# Mutations at the interface between a nanobody and a DUF1653 protein

The nanobody examined here covers a surface of strands and loops on a DUF1653 domain-containing protein from Halodesulfovibrio. The site includes a lysine-bearing turn near the target's amino terminus, several arginines and aromatic side chains, and a later stretch of leucine, alanine and aspartate. The binder meets it with all three complementarity-determining regions (CDRs) and part of its framework.

Target sequence: MYYRHFKGKFYQTVAEALDTTTEEVVVIYRTLYASDHVWFTRPAAEFYGEKELADGTHVKRFAPVEKDQLPHEVQEYLKKHPVQGFL

Starting nanobody: QVQLQESGGGLVQAGGSLRLSCTTSGRTSNIDEYSWFRQAPGEEREFVGAILVGSDYTYYADSVKGRFTISRDNAKNTFYLQMNSLKTEDTAVYYCAAKEESYDDDNDDPSYWGQGTQVTVSS

Modelled complex:
């Protein structure tokens, strides 16, 4: 699944895991752009939840995007950096 | 590492309009949000509005919604606050600010501040 963060950058979810300390489900996701840190985790409730902006409005923290609707440069990044090449 | 300079402040009659500019310089590549704040005498600095760099999404405090608009001109390294239908309550020193990207996407605190420009709305 592919997502646009509310700040405009793009990410891909790859798995969910249980955090054994908190007993919360975390989403495992990666950047779809070059970065010093590519892999992240976040509680699923936060990943699929909303961010409250300073004007009181709520936006999805990560909005789903179909692969063919990703920007061209993001689709090119995906071709060059497949998930299976990580493992 | 980022410098911000406001301009365009001044005296205007209630109901009038004014456009503020904030010129940016330095290492702006890591900035993910530009914003405007204002401070009236004896009050805390308050949020006015912001623009998210990656999406150009804008959002505003309730007190200015529909009257104020933020825009950017990347070729000039400048962002703007267009203020319409001004009220005497809008009298304040206006500051522009910039926020460096961080992994904590719930932290909205600006990293850099301008010096401020006075806006005075007379009745």
């Amino acid at each position: 699944m592919y997502y646009r963060h509310f700040k405009g950058k793009f990410y891909q979810t790859v798995a969910e895991a249980l955090d054994t300390t908190t007993e919360e489900v975390v989403v495992i996701y990666r950047t779809l752009y070059a970065s010093d840190h590519v892999w992240f985790t976040r509680p699923a409730a936060e990943f699929y939840g909303e961010k409250e902006l300073a004007d009181g409005t709520h936006v999805k923290r990560f909005a789903p995007v179909e692969k063919d609707q990703l920007p061209h440069e993001v689709q090119e990044y995906l071709k060059k950096h497949p998930v299976q090449g990580f493992l | 590492q980022v410098q911000l300079q406001e301009s365009g402040g001044g005296l205007v009659q209630a109901g009038g309009s004014l456009r503020l500019s904030c010129t940016t310089s330095g290492r702006t590549s890591n900035i993910d949000e530009y914003s405007w704040f204002r401070q009236a005498p004896g009050e805390e600095r308050e949020f006015v509005g912001a623009i998210l760099v990656g999406s150009d999404y804008t959002y505003y405090a309730d007190s200015v919604k529909g009257r104020f608009t933020i825009s950017r001109d990347n070729a000039k390294n400048t962002f703007y606050l267009q203020m319409n239908s001004l009220k005497t309550e809008d009298t304040a020193v206006y500051y522009c600010a910039a926020k460096e990207e961080s992994y904590d996407d719930d932290n909205d605190d600006p990293s850099y501040w301008g010096q401020g420009t006075q806006v005075t709305v007379s009745s």

Every structure described, and every verdict on whether binding rises, falls or holds, comes from computation rather than measurement. Residues are numbered sequentially along each chain, not by an antibody convention. Each round makes one mutation in the current lead, initially the starting nanobody, and is compared with that lead.

1. The first round tests Asp105Tyr in CDR3. The aspartate forms salt bridges with target Arg42 and Arg61, hydrogen-bonds to His5, rests against His5, Phe6 and Arg61, and makes a backbone hydrogen bond to Lys51. Computed binding goes down sharply, and the starting design is retained. The variant cannot be placed on the target with confidence, so its contacts are unknown. A bulky neutral ring probably cannot replace a small anion between arginines.

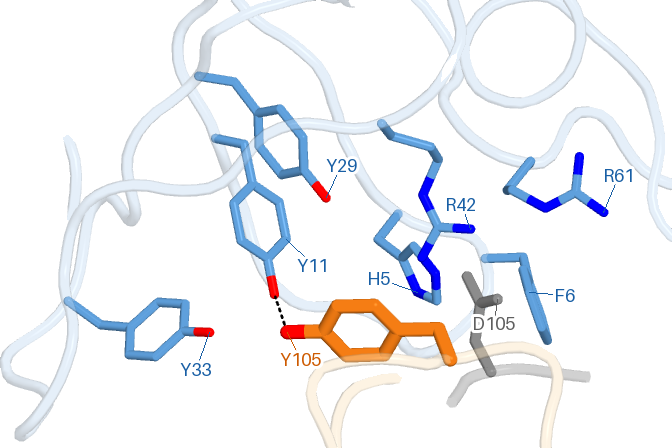
Asp105Tyr is shown with the old side chain in gray, the new one in orange and target residues, including His5, Phe6, Arg42 and Arg61, in blue. These views use one predicted model apiece and draw its polar contacts as dashes; the text counts only contacts that most of the models share.

2. Asp32Glu lengthens a CDR1 side chain that lies against target Lys7 and forms a salt bridge with it. Computed binding is essentially unchanged, and the lead keeps Asp32. Glutamate preserves both the packing and the salt bridge, presumably because the flexible lysine can accommodate an extra methylene group in its partner.

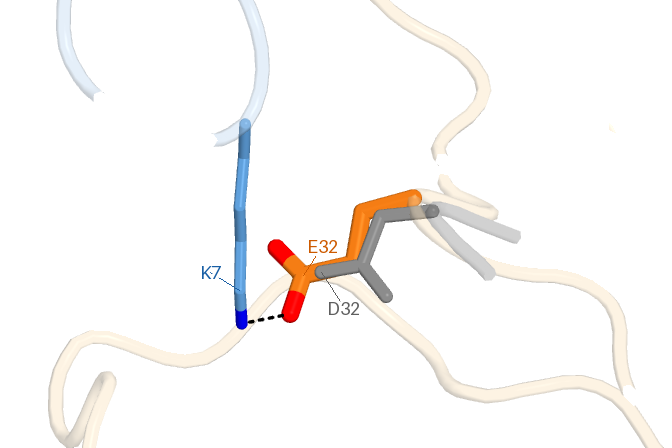
Asp32Glu is shown beside target Lys7.

3. In CDR2, Gly54Val adds a side chain to a residue whose backbone hydrogen-bonds to that of target Lys7. Computed binding goes up, and the variant becomes the current lead. Val54 settles against target Gly8 and Lys9, while the backbone bond is lost, as is the packing of binder Tyr57 against target Leu53. The new nonpolar contact with the turn appears to outweigh these losses.

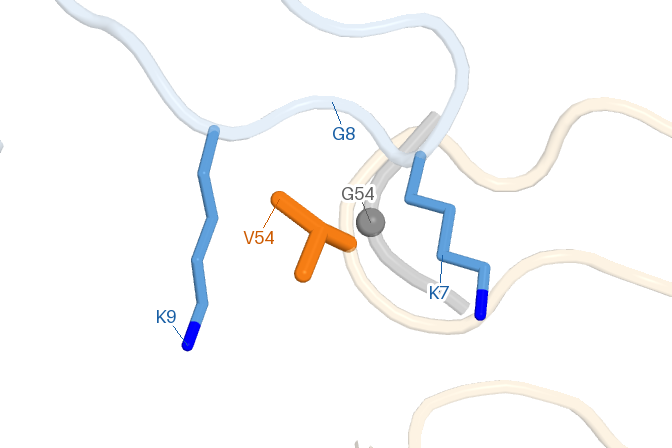
Gly54Val is shown with target Lys7, Gly8 and Lys9.

4. Tyr103Gln replaces a CDR3 ring that, in the current lead, leans on target Phe40. The mutation brings computed binding down, so Tyr103 stays. Glutamine still touches Phe40 and adds a backbone hydrogen bond to target Arg42, but a slender polar amide is probably a poorer partner for phenylalanine than another aromatic ring.

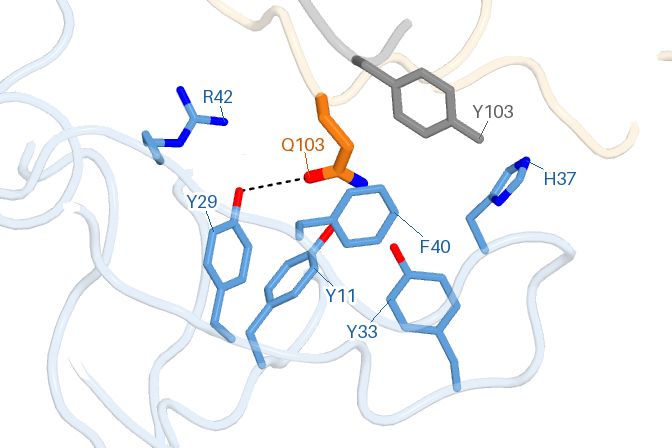
Tyr103Gln is shown among target residues including His37, Phe40 and Arg42.

5. Asp32Gln puts a neutral amide in place of the carboxylate paired with target Lys7. Computed binding goes down by a wide margin, and the mutation is discarded. Gln32 lies against Lys7 and hydrogen-bonds to it, but the salt bridge is gone, and binder Lys99 no longer sits near the like charge of Lys7. Since the similarly sized glutamate is tolerated, the missing negative charge is the likely cause.

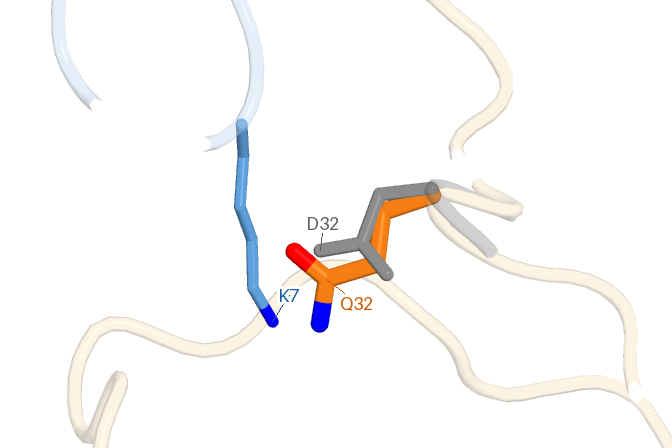
Asp32Gln is shown next to target Lys7.

6. Tyr103Arg exchanges the ring resting on target Phe40 for a long, positively charged side chain. The round ends with computed binding down and the lead unaltered. Arginine also reaches Phe40, so the contacts alone do not explain the result. Taken with the glutamine variant, it suggests that the aromatic character of the contact matters.

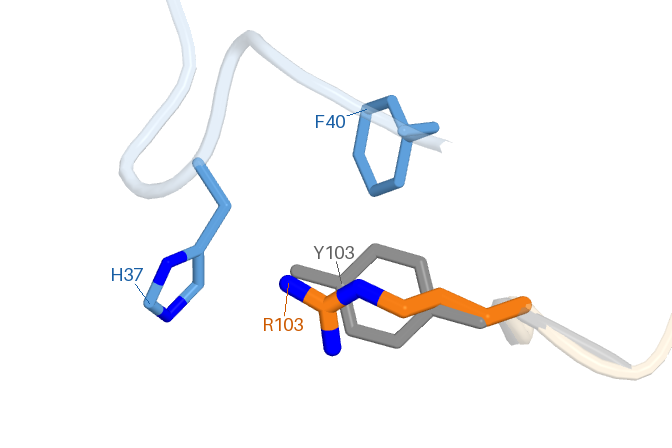
Tyr103Arg is shown with target His37 and Phe40.

7. Asp105Lys reverses the charge of the residue that bridges target Arg42 and Arg61 and hydrogen-bonds to His5. Computed binding goes far down, and the aspartate is kept. No reliable arrangement of the complex emerges from which to read new contacts. A lysine here would be expected to forfeit the salt bridges and be repelled by the arginines.

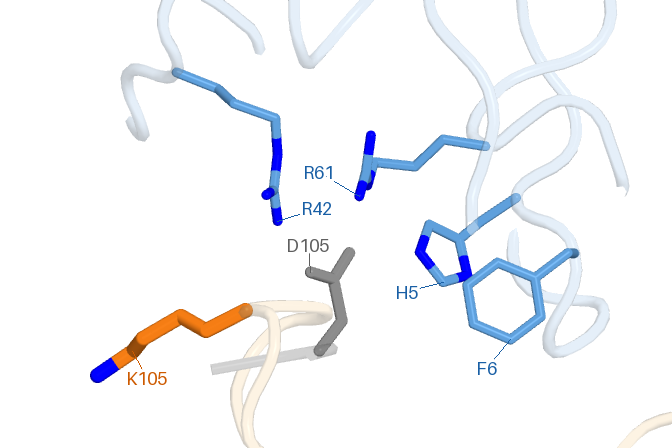
Asp105Lys is shown with target His5, Phe6, Arg42 and Arg61.

8. Val54Leu enlarges the hydrophobic residue that covers target Gly8 and Lys9. Computed binding holds about level, leaving Val54 in place. Leucine keeps those contacts and extends to target Lys7. The wider reach brings no evident gain, perhaps because valine already covers the most useful part of the turn.

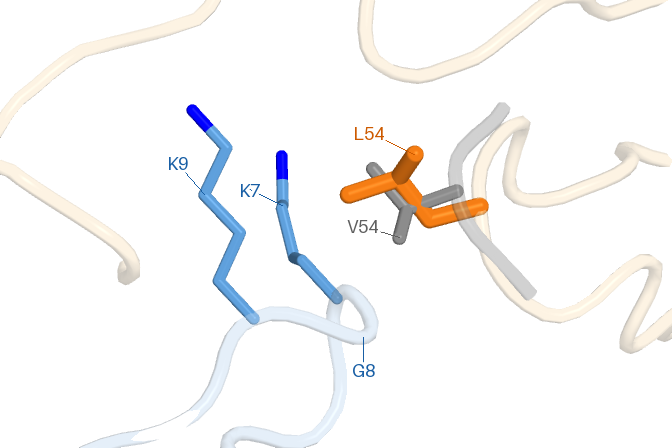
Val54Leu is shown beside target Lys7, Gly8 and Lys9.

9. Ser55Asp introduces a negative charge at a CDR2 position that only grazes target Lys7 and Gly8. With this mutation computed binding goes down, and the lead stands. The new aspartate merely brushes target Arg4, forming no salt bridge. Target Lys7 gains a salt bridge with binder Glu33 and packing from Leu52 and Val54, and is no longer near binder Lys99. However, Val54 leaves target Lys9, and binder Lys65 loses its salt bridge with target Asp55. An unpaired charge may be costly here, though the surrounding shifts obscure the cause.

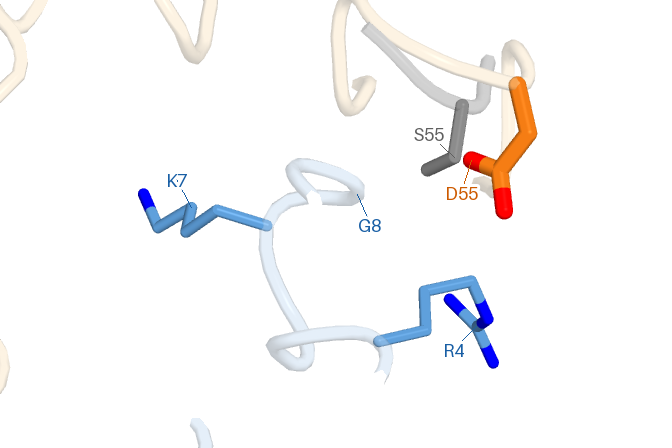
Ser55Asp is shown with target Arg4, Lys7 and Gly8.

10. Val54Trp places the largest aromatic side chain where valine meets target Gly8 and Lys9. There is no appreciable change in computed binding, and valine is retained. Like leucine, tryptophan spans target Lys7, Gly8 and Lys9. The position seems open enough to accept hydrophobic groups of very different sizes without rewarding the extra bulk.

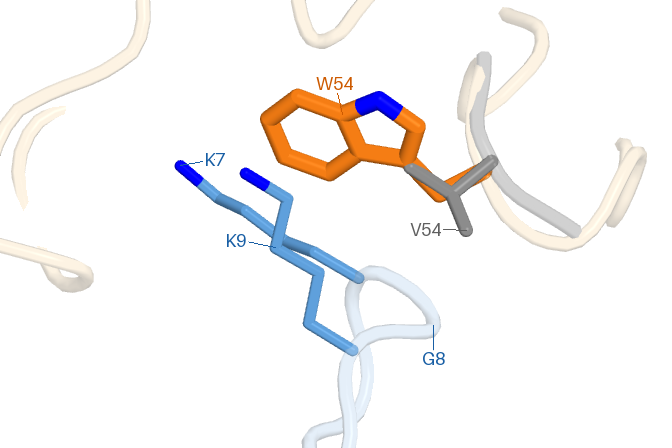
Val54Trp is shown against target Lys7, Gly8 and Lys9.

11. Tyr57Glu substitutes an acid for a CDR2 ring that now has only marginal contact with target Leu53. The mutation sends computed binding up, and Glu57 joins Val54 in the current lead. The glutamate forms a salt bridge with target Arg4. The gain plausibly comes from trading an underused ring for a charge that complements this basic strand.

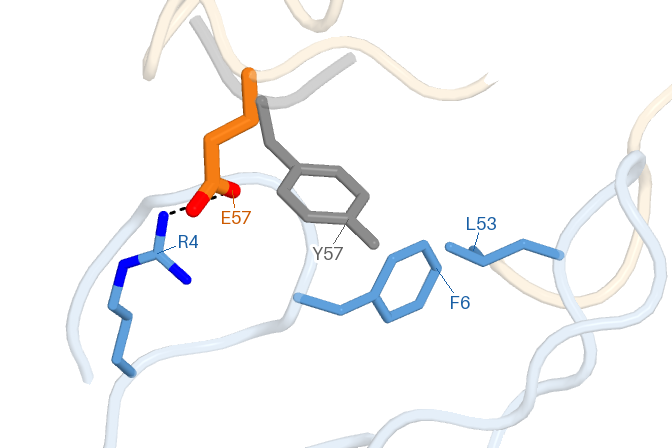
Tyr57Glu is shown with target Arg4, Phe6 and Leu53.

12. Ser55Ala removes the hydroxyl from a serine that, in this lead, lightly touches target Arg4 and Lys7. Computed binding goes up, and Ala55 is carried forward. Alanine fits against Lys7, and their backbones form a hydrogen bond, while binder Leu52 makes contact with target Phe6. A small nonpolar side chain probably lets CDR2 sit closer to the turn, with no hydroxyl to strip of water.

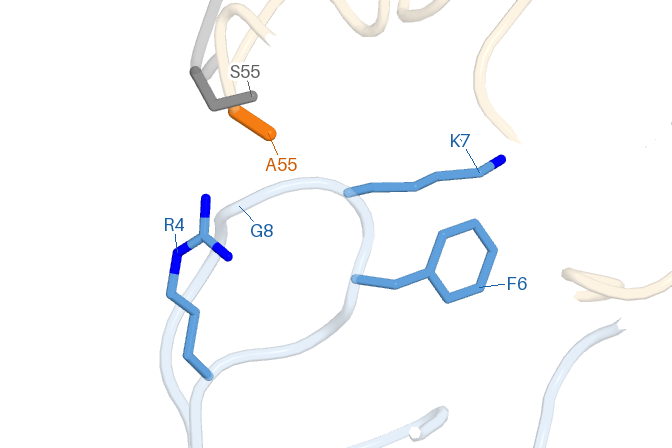
Ser55Ala is shown with target Arg4, Phe6, Lys7 and Gly8.

13. Tyr59Gln alters the CDR2 residue lying across target Leu53, Ala54 and Asp55. Computed binding stays much as it was, so the lead keeps its tyrosine. Glutamine still contacts Leu53 and Asp55 and hydrogen-bonds to the backbone of Ala54, while binder Asp106 gains a salt bridge with target Lys51. These polar interactions may offset the loss of the ring.

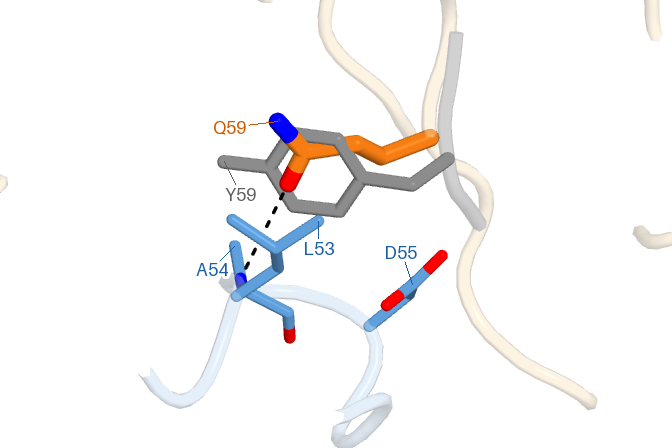
Tyr59Gln is shown beside target Leu53, Ala54 and Asp55.

14. Asp105His puts an imidazole in place of the carboxylate held among target His5, Phe6, Arg42 and Arg61. Computed binding moves down, and the variant is set aside. Histidine lies against target His5, Tyr11, Tyr29 and Phe40, with a hydrogen bond to Tyr29 and a backbone hydrogen bond to His5. Its CDR3 neighbours also change partners: Tyr103 meets target His37, Asp104 makes a backbone hydrogen bond to target Arg42, and Asp106 trades its backbone bond to target Lys51 for a hydrogen bond to His5. This arrangement apparently fails to repay the salt bridges lost at position 105.

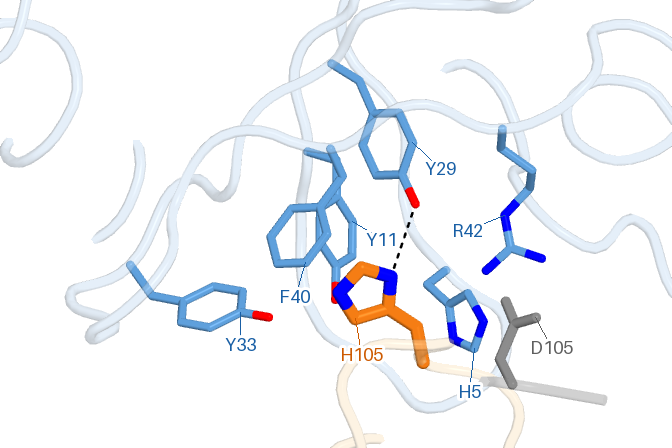
Asp105His is shown with the old binder laid onto the new pose, near target residues including His5, Tyr11, Tyr29 and Phe40.

15. Glu101Asp shortens the CDR3 acid that forms a salt bridge with target Lys9. Computed binding remains about the same, and Glu101 is retained. The aspartate pairs with target Lys7 instead, and binder Leu52 loses its packing against target Phe6. The neighbouring lysines seem to offer roughly equivalent partners for an acid at this position.

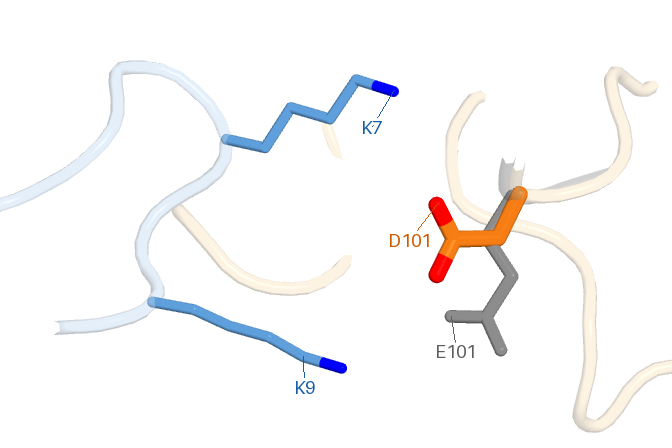
Glu101Asp is shown with target Lys7 and Lys9.

16. Asp32Thr installs a short, neutral, branched residue where aspartate packs and pairs with target Lys7. The substitution takes computed binding down and is not adopted. Threonine scarcely reaches Lys7, and binder Lys99 is again no longer close to that lysine. As with glutamine, any relief of repulsion seems insufficient to compensate for the missing salt bridge.

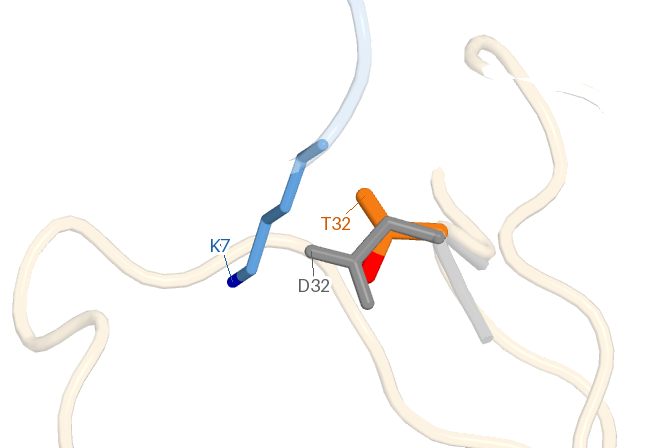
Asp32Thr is shown beside target Lys7.

17. Ala55Val enlarges the residue that sits against target Lys7 and shares a backbone hydrogen bond with it. Computed binding goes down steeply, and Ala55 stays. Valine makes only glancing contact with target Phe6, Lys7 and Gly8, the backbone bond disappears, and binder Leu52 comes away from Phe6. The branched side chain probably props the loop away from the target.

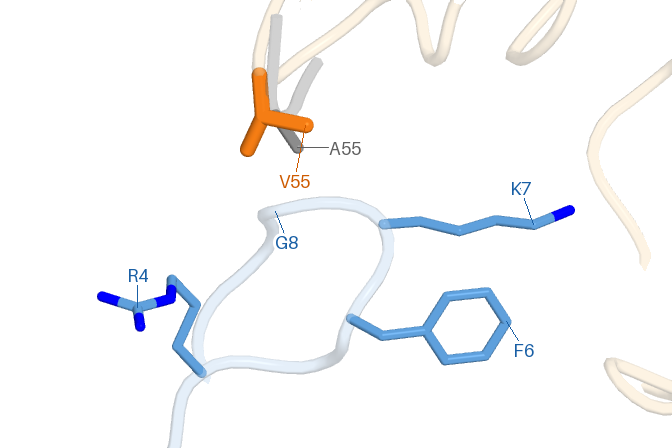
Ala55Val is shown with target Arg4, Phe6, Lys7 and Gly8.

The best design overall is the lead from round 12, which carries Gly54Val, Ser55Ala and Tyr57Glu, all in CDR2. Its computed binding is far above that of the starting nanobody, although the interface is predicted with only moderate confidence.

Final sequence: QVQLQESGGGLVQAGGSLRLSCTTSGRTSNIDEYSWFRQAPGEEREFVGAILVVADETYYADSVKGRFTISRDNAKNTFYLQMNSLKTEDTAVYYCAAKEESYDDDNDDPSYWGQGTQVTVSS

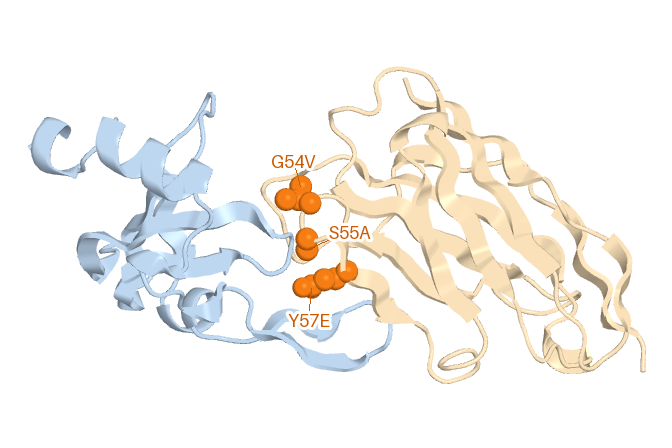
The whole final complex is shown with the target in pale blue, the binder in pale orange and the side chains that differ from the start as orange spheres.

Against this target, the predictions favor acidic side chains placed where they can pair with its lysines and arginines. Binder Asp105 engages target Arg42 and Arg61, and tyrosine, lysine and histidine all lower computed binding there. Binder position 32 calls for a negative charge facing target Lys7, supplied about equally well by aspartate or glutamate. Binder Glu57 adds a pairing with target Arg4, and either acid at position 101 finds a lysine on the turn.

Around these charges, the predictions favor a close fit. Binder position 54 does better with a hydrophobic side chain than with glycine, and valine is sufficient. Position 55 prefers the small, nonpolar alanine, which permits backbone pairing with target Lys7. Tyrosine is the best of the residues tried at position 103, opposite target Phe40, whereas position 59 accepts tyrosine or glutamine. The changes predicted to weaken binding, and so to be avoided, are removing the negative charge at 32 or 105, replacing the ring at 103 with glutamine or arginine, and placing a branched side chain or an unpaired acid at 55.